A binder at this site on an SRPBCC family protein faced a mixed chemical problem. The target offered a helix of valine, isoleucine, alanine and leucine interspersed with charged arginines, next to a largely nonpolar patch of strands and loops. Burying nonpolar surface generally releases water favorably, whereas burying a charge is costly unless it finds a partner.

Target sequence: MSAVRATIDLPADPQRVWDVIMDPHQLERWVTIHRELCSVDDGPPAKGFTMEQRMSIRGAPVTITWEIDELDPPRRATWNGAGPARATAFIEYALEEIPEGTRFHYTNDFTPPGGVIGRVASRALMGGVPDREAAASLERLRALLAAD

Starting nanobody (VHH) sequence: EVQLVESGGGVVQPGGSLRLSCAASGFIFTDSIMYWYRQAAGIERELIAAIVSDGFSDYVDSVKGRFTISRDNSENTMYLQMNSLRAEDTGLYYCARVPIARIWEFLAHGTVLSWGQGTLVTVSS

In silico complex, binder last:
């Protein structure tokens, strides 16, 4: 199973990083493939918190409905995503305090629809692109936090 | 105009081989995932193989190990090498195109953007 994993050291303490990465209205500031926050629950992040996000990968628009599953602020959160054709996704945010700020461990595991159609579509969308987009998004996050 | 033209079909005995071609025009070939489908009499078209522009390919179990899909992006052509043919492989073979930008529509609804007219393969003794 090929999950996307990326790590970056950020120049802000874990609570500051948490406040940004867990705020759906800030996705447009750092997530490169983000297009639109279509809906979002009221209130602060909590288990069961739901948002609907439209993204574009290689020009292919997709809408994912995300729900927070595990939450241990400001250290760890997981999201379960539901996409079209019963595709699913999983995201883990894990923050480690370090002397220079925070080490952010990002994991994204996408499960395409089964069968030949799903595997080939996943390859067409993903062939190296998710790793590059994750790295680019984390770099935008670093720049965002450095400018504050 | 988008055109997909299959060729290479014919009559062959069980155990034989055929190579199908799909000549494509009217679109950027490398922006599309290409597919082979087949249709036996009285049955809906079924996907049998698919290939991405970088050559990654996959097959349904019934043809895996016997069929090889390939593409030549410089010639805008896709191929299907069919070996160890069986009577159950008889049918009309279609190439099909799905642009990457439409892939989620395809995954959700099965909508193929472009089809060829098909080439007939008959496996009989």
């Amino acid at each position: 199973m090929s999950a996307v994993r990326a790590t970056i050291d950020l120049p802000a303490d874990p609570q500051r990083v948490w406040d940004v990465i867990m705020d759906p209205h800030q996705l447009e500031r750092w997530v490169t493939i983000h297009r639109e926050l279509c809906s979002v629950d009221d209130g602060p992040p909590a288990k069961g918190f739901t948002m609907e996000q439209r993204m574009s990968i290689r020009g292919a628009p997709v809408t994912i409905t995300w729900e927070i599953d595990e939450l241990d602020p400001p250290r760890r959160a997981t999201w379960n995503g539901a996409g079209p054709a019963r595709a699913t996704a999983f995201i883990e945010y894990a923050l480690e305090e370090i002397p220079e700020g925070t080490r952010f461990h990002y994991t994204n595991d996408f499960t395409p629809p089964g069968g030949v159609i799903g595997r080939v579509a996943s390859r067409a969308l993903m062939g190296g692109v998710p790793d590059r987009e994750a790295a680019a998004s984390l770099e935008r996050l670093r720049a965002l936090l450095a400018a504050d | 105009e988008v055109q997909l033209v299959e060729s290479g079909g014919g009559v062959v005995q069980p155990g034989g081989s055929l190579r199908l071609s799909c000549a494509a025009s009217g679109f950027i070939f490398t922006d599309s995932i290409m597919y082979w489908y087949r249709q036996a009499a009285g049955i809906e078209r079924e996907l049998i193989a698919a290939i991405v522009s970088d050559g990654f390919s996959d097959y349904v179990d019934s043809v895996k190990g016997r069929f090889t899909i390939s593409r030549d992006n410089s010639e805008n052509t896709m191929y299907l090498q069919m070996n160890s043919l069986r009577a159950e492989d008889t049918g009309l073979y279609y190439c099909a195109r799905v642009p990457i930008a439409r892939i989620w529509e395809f995954l959700a609804h099965g909508t193929v953007l472009s089809w060829g007219q098909g080439t007939l393969v008959t496996v009989s003794s």

All structures and binding effects described here were computed, not measured. Residues are numbered sequentially along each chain, not by an antibody scheme.

In the starting model, the binder's CDR2, CDR1 residue Ile33 and framework residue Leu47 lay against the target helix spanning Val116 to Leu125. CDR3 touched both that helix and the neighboring patch. Each mutant was made from the best design so far and compared with it, and only improvements were carried forward.

## Mutant 1: A101Y

With A101Y, predicted target binding was preserved. Ala101 in the binder's CDR3 only grazed target Gly59, Ala60 and Pro61, and tyrosine did the same. The ring apparently found no additional surface to bury, so the starting design stood.

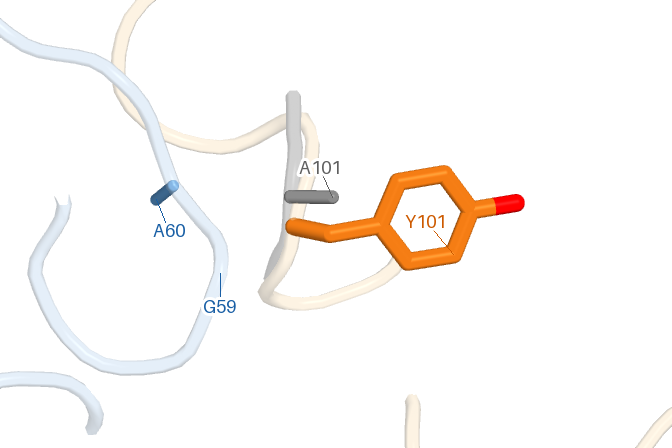
A101Y, with the old side chain in gray, the new one in orange, and target Gly59 and Ala60 in blue. Each close-up shows one of several predicted models, with close polar atoms joined by dashes; a bond that most other predictions lack is treated as absent in the text.

## Mutant 2: A50R

According to the prediction, the A50R mutant bound far worse than the best design so far. Ala50 in CDR2 had rested against target Val120, whereas the arginine mutant could not be placed reliably. A long, charged side chain probably did not fit where a methyl group had met the nonpolar helix face.

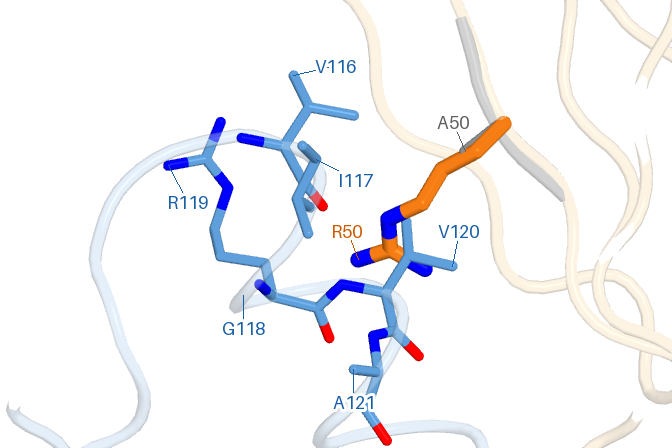
A50R laid onto the earlier design's pose, with target residues Val116 through Ala121.

## Mutant 3: Y59E

The Y59E mutant's predicted affinity stayed about level with the best design so far. Tyr59 in CDR2 skimmed target Val116 and Arg119, while glutamate skimmed only Val116 and formed no salt bridge with the arginine. Binder Ile33 also lost its contact with target Val120, at no evident net cost.

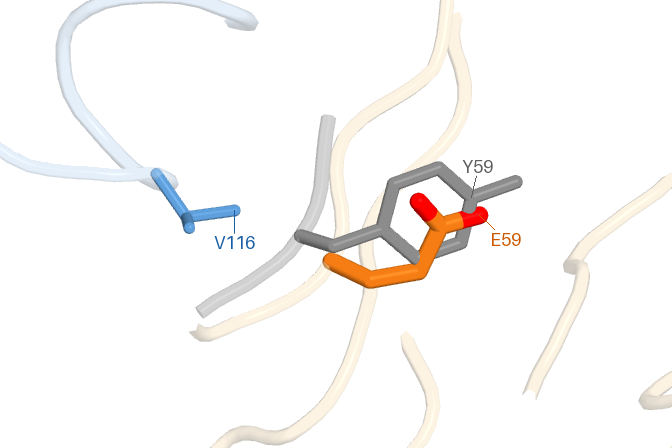
Y59E beside target Val116.

## Mutant 4: Y59R

Swapping in Y59R left an about equally good binder in the model. Arginine, like glutamate, kept only a glancing contact with target Val116. Since opposite charges gave the same result, this position probably lay too far out for its charge to matter.

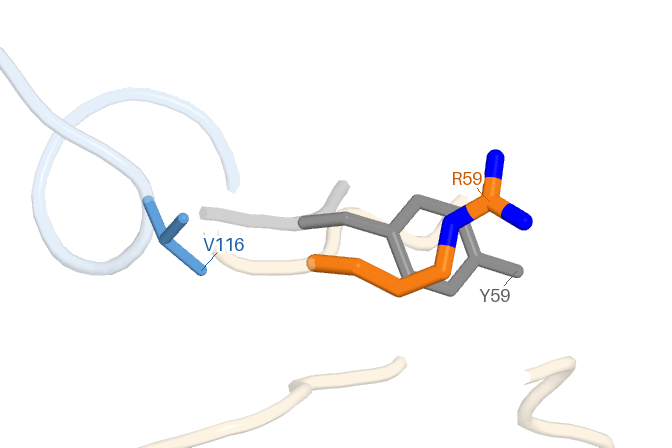
Y59R beside target Val116.

## Mutant 5: A108M

For A108M, computed binding was essentially unaffected. Ala108 in CDR3 had scarcely reached target Pro84 and Ala85, and methionine settled against both, while binder Asp58 added packing against target Arg119. The contacts did not explain why this brought no gain, and alanine was retained.

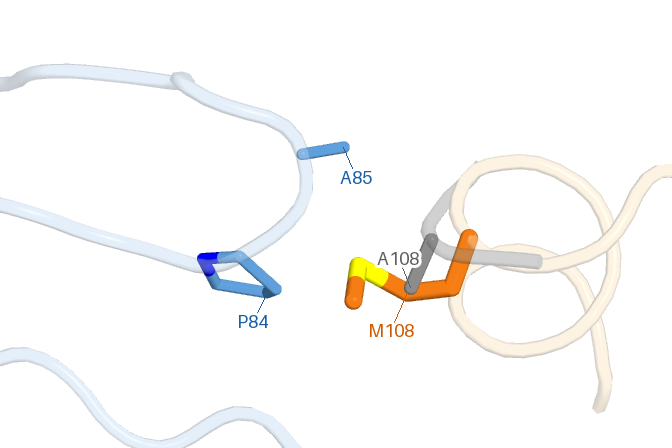
A108M with target Pro84 and Ala85.

## Mutant 6: A101W

In mutant A101W, modelled target binding was preserved. Tryptophan brushed target Gly59, Ala60 and Pro61 as lightly as alanine had. As with tyrosine, most of the added aromatic surface presumably went unused.

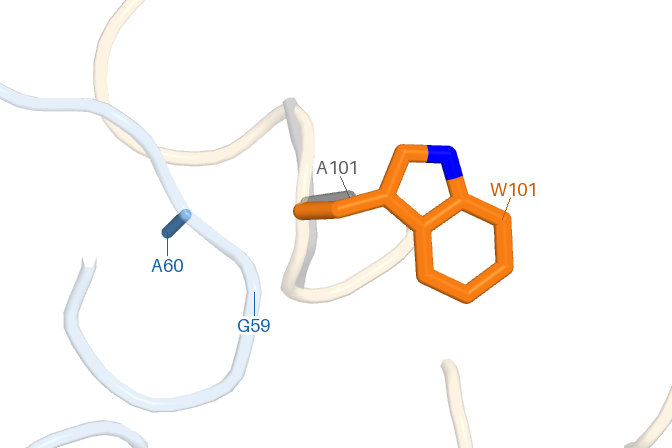
A101W near target Gly59 and Ala60.

## Mutant 7: D58W

The prediction had D58W binding worse than the best design so far. Asp58 in CDR2 had leaned on target Val116 and formed a salt bridge with target Arg119. No trustworthy arrangement emerged for the mutant, but tryptophan could not have supplied that charge pairing, a plausible reason for the loss.

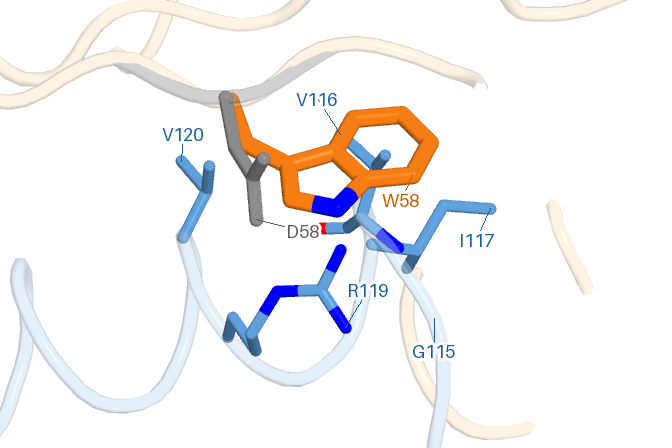
D58W laid onto the earlier design's pose, near target Val116, Arg119 and Val120.

## Mutant 8: Y59F

The Y59F mutant's expected affinity remained level with the best design so far. Phenylalanine kept tyrosine's faint contacts with target Val116 and Arg119, suggesting that the hydroxyl group had contributed little.

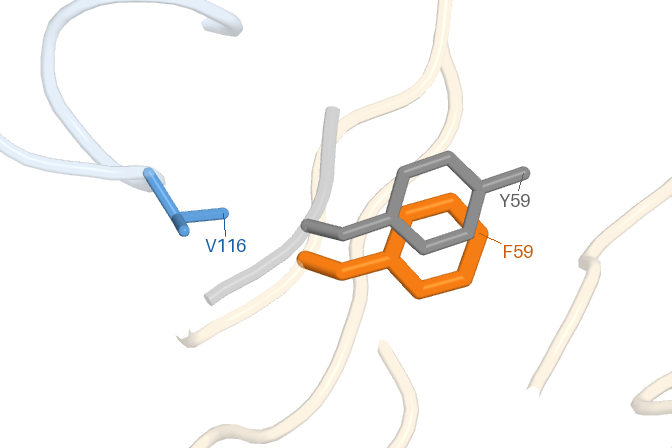
Y59F beside target Val116.

## Mutant 9: I103R

Swapping in I103R was predicted to leave a much weaker binder. Ile103 in CDR3 had nestled against Ala121 and Leu125 of the target helix, and the mutant yielded no dependable complex. Arginine probably brought a charge into a nonpolar spot with nothing to compensate for its lost hydration.

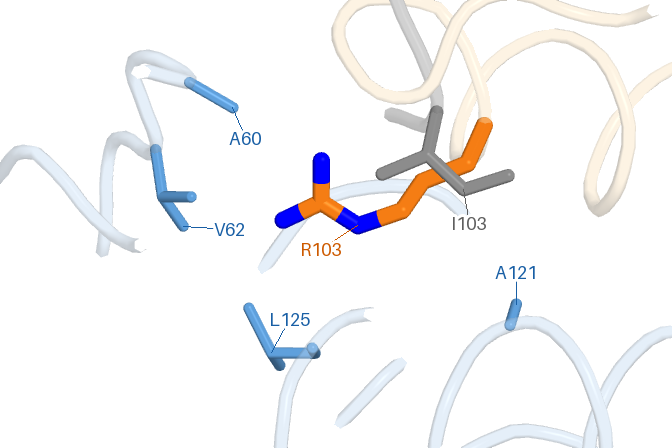
I103R with target Ala60, Val62, Ala121 and Leu125.

## Mutant 10: Y59W

As for Y59W, predicted binding was largely unaffected. Even tryptophan only skirted target Val116 and Arg119, as tyrosine had. Neither size nor charge seemed to matter here, and the starting sequence remained the best design so far.

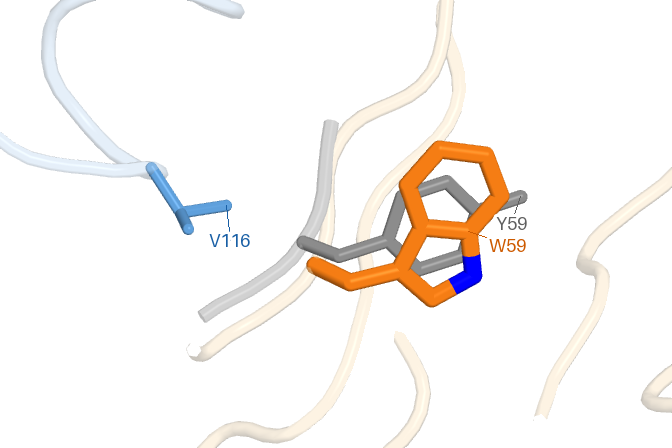
Y59W beside target Val116.

## Mutant 11: W104F

With W104F, predicted target binding was enhanced. Trp104 in CDR3 had contacted target Ala60, Val62, Pro84, Ala87, Phe110 and Leu125. Phenylalanine no longer packed against Ala87 or Phe110 but kept the rest, so the contacts alone did not explain the gain. The smaller ring, which lacks a polar NH, may have sat more comfortably in this nonpolar pocket. W104F was carried forward.

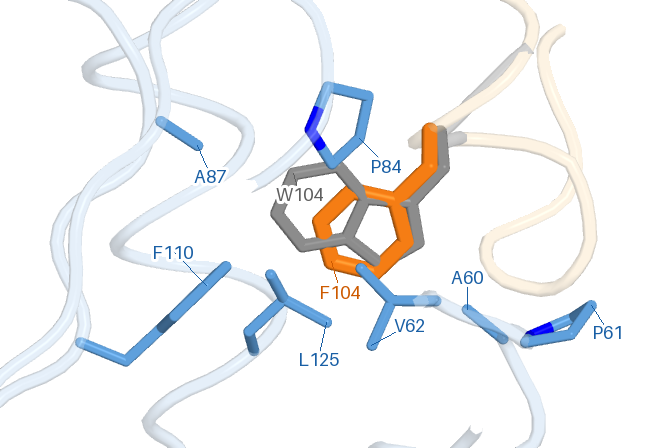
W104F among target Ala60, Val62, Pro84, Ala87, Phe110 and Leu125.

## Mutant 12: L107F

According to the prediction, the L107F mutant bound worse than the best design so far, now the W104F design. There, Leu107 in CDR3 lay against target Ile117 and Ala121. Phenylalanine kept both and added target Pro113, while binder Phe104 reached target Ile57. These additions did not account for the decline, although the rigid ring may have crowded the helix. Leucine stayed.

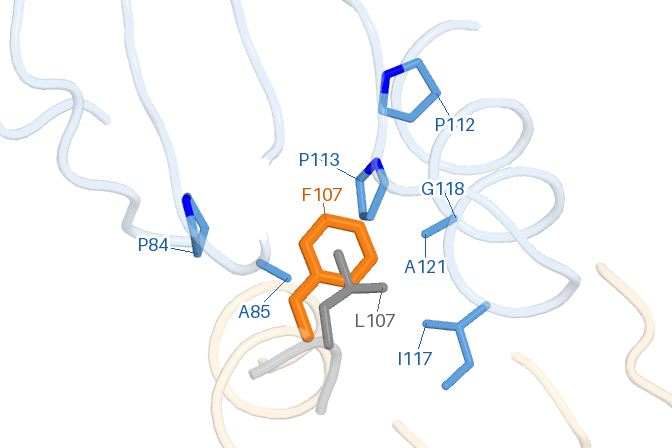
L107F with target Pro84, Pro113, Ile117 and Ala121.

## Mutant 13: A101V

The A101V mutant's computed affinity rose above that of the best design so far. Where alanine had grazed target Gly59, Ala60 and Pro61, valine packed against Gly59, and binder Phe104 gained target Ile57. A compact, branched side chain may have met this loop in a way the large rings had not, though those were tested before W104F was present. A101V was carried forward alongside W104F.

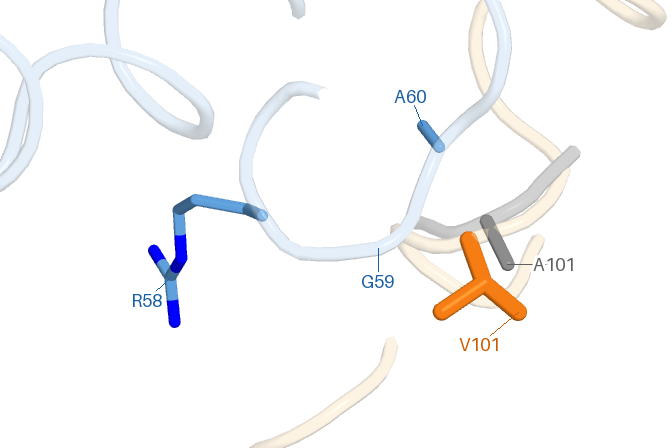
A101V near target Arg58, Gly59 and Ala60.

## Mutant 14: V52R

Introducing V52R left a far weaker binder in the model. Val52 in CDR2 had fitted against target Val120, Arg123 and Ala124. Arginine instead hydrogen-bonded to the backbone of target Ala124 and Gly127 and pressed against target Arg58, a like charge. Binder Asp54 also lost its salt bridge to target Arg123. Repulsion and the lost helix contacts probably outweighed the new hydrogen bonds.

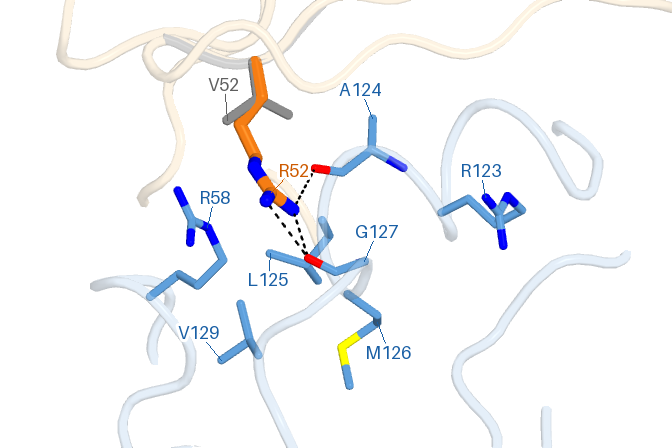
V52R, with the old binder laid onto the new pose, near target Arg58, Arg123, Ala124 and Gly127.

## Mutant 15: D58V

In the case of D58V, predicted binding suffered greatly. Valine touched target Val116, Arg119 and Val120 but gave up aspartate's salt bridge with Arg119, and binder Phe56 came away from target Val120. Broader nonpolar contact apparently could not make up for these losses.

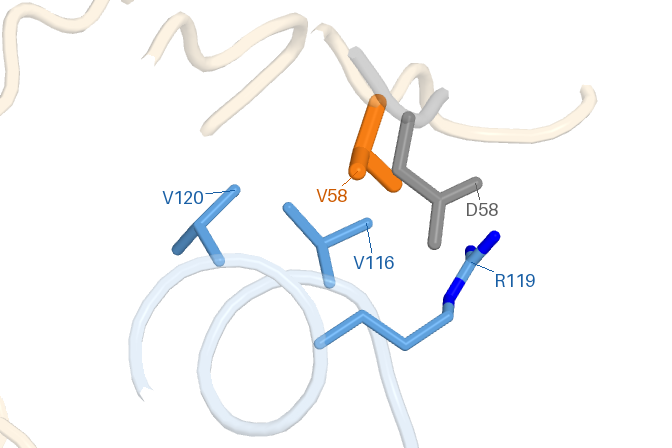
D58V with target Val116, Arg119 and Val120.

## Mutant 16: D58L

In mutant D58L, modelled target binding was diminished. Leucine met the same target residues as valine and likewise lacked the salt bridge. Binder Phe56 kept its hold on target Val120, perhaps explaining the milder decline. Every replacement of binder Asp58 removed its charge, the likeliest common cause.

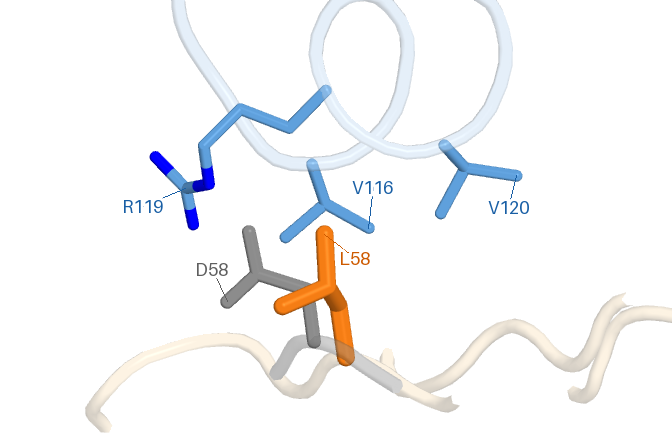
D58L with target Val116, Arg119 and Val120.

## Mutant 17: F56Q

The F56Q mutant was predicted to bind far worse than the best design so far. Phe56 in CDR2 had covered target Val120 and Arg123, whereas glutamine reached only Arg123. That arginine lost its contact with binder Val52 and exchanged its salt bridge with binder Asp54 for one with binder Asp58. Binder Leu107 gained target Pro113. The ring had probably both shielded the valine and helped position the arginine.

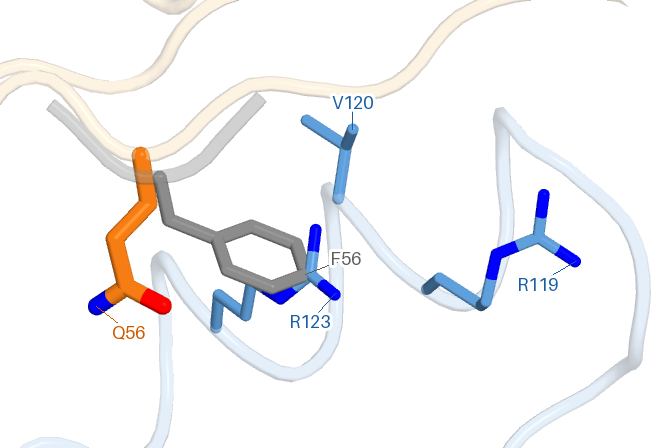
F56Q with target Arg119, Val120 and Arg123.

## The final design and its interface

The best design overall was A101V/W104F. It was predicted to bind far better than the starting nanobody, with moderate confidence in the modelled interface.

Final sequence: EVQLVESGGGVVQPGGSLRLSCAASGFIFTDSIMYWYRQAAGIERELIAAIVSDGFSDYVDSVKGRFTISRDNSENTMYLQMNSLRAEDTGLYYCARVPIVRIFEFLAHGTVLSWGQGTLVTVSS

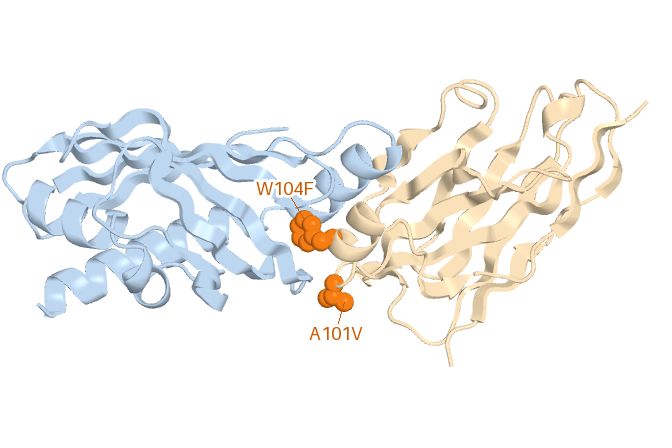
The final complex, with the target in pale blue, the binder in pale orange, and the A101V/W104F side chains as orange spheres.

Along the target helix, the predictions favored nonpolar binder residues: small Ala50, branched Val52 and aromatic Phe56 around target Val120, and aliphatic Ile103 and Leu107 around target Ala121. Binder Ile33, Leu47 and Phe106 also lined this face but were never varied. The helix's arginines were met by acids, with binder Asp58 pairing with target Arg119 and the untested binder Asp54 with target Arg123.

In the neighboring patch, the predictions favored moderate size: phenylalanine over tryptophan at binder position 104, and valine at 101 against target Gly59. Binder position 59 tolerated everything tried, and methionine at 108 added nothing.

The changes to avoid in the binder were arginine at 50, 52 or 103, glutamine in place of the ring at 56, a nonpolar residue in place of the acid at 58, and phenylalanine at 107. Overall, the models favored well-fitted nonpolar side chains bordered by intact salt bridges, and additional contacts alone were no guide to improvement.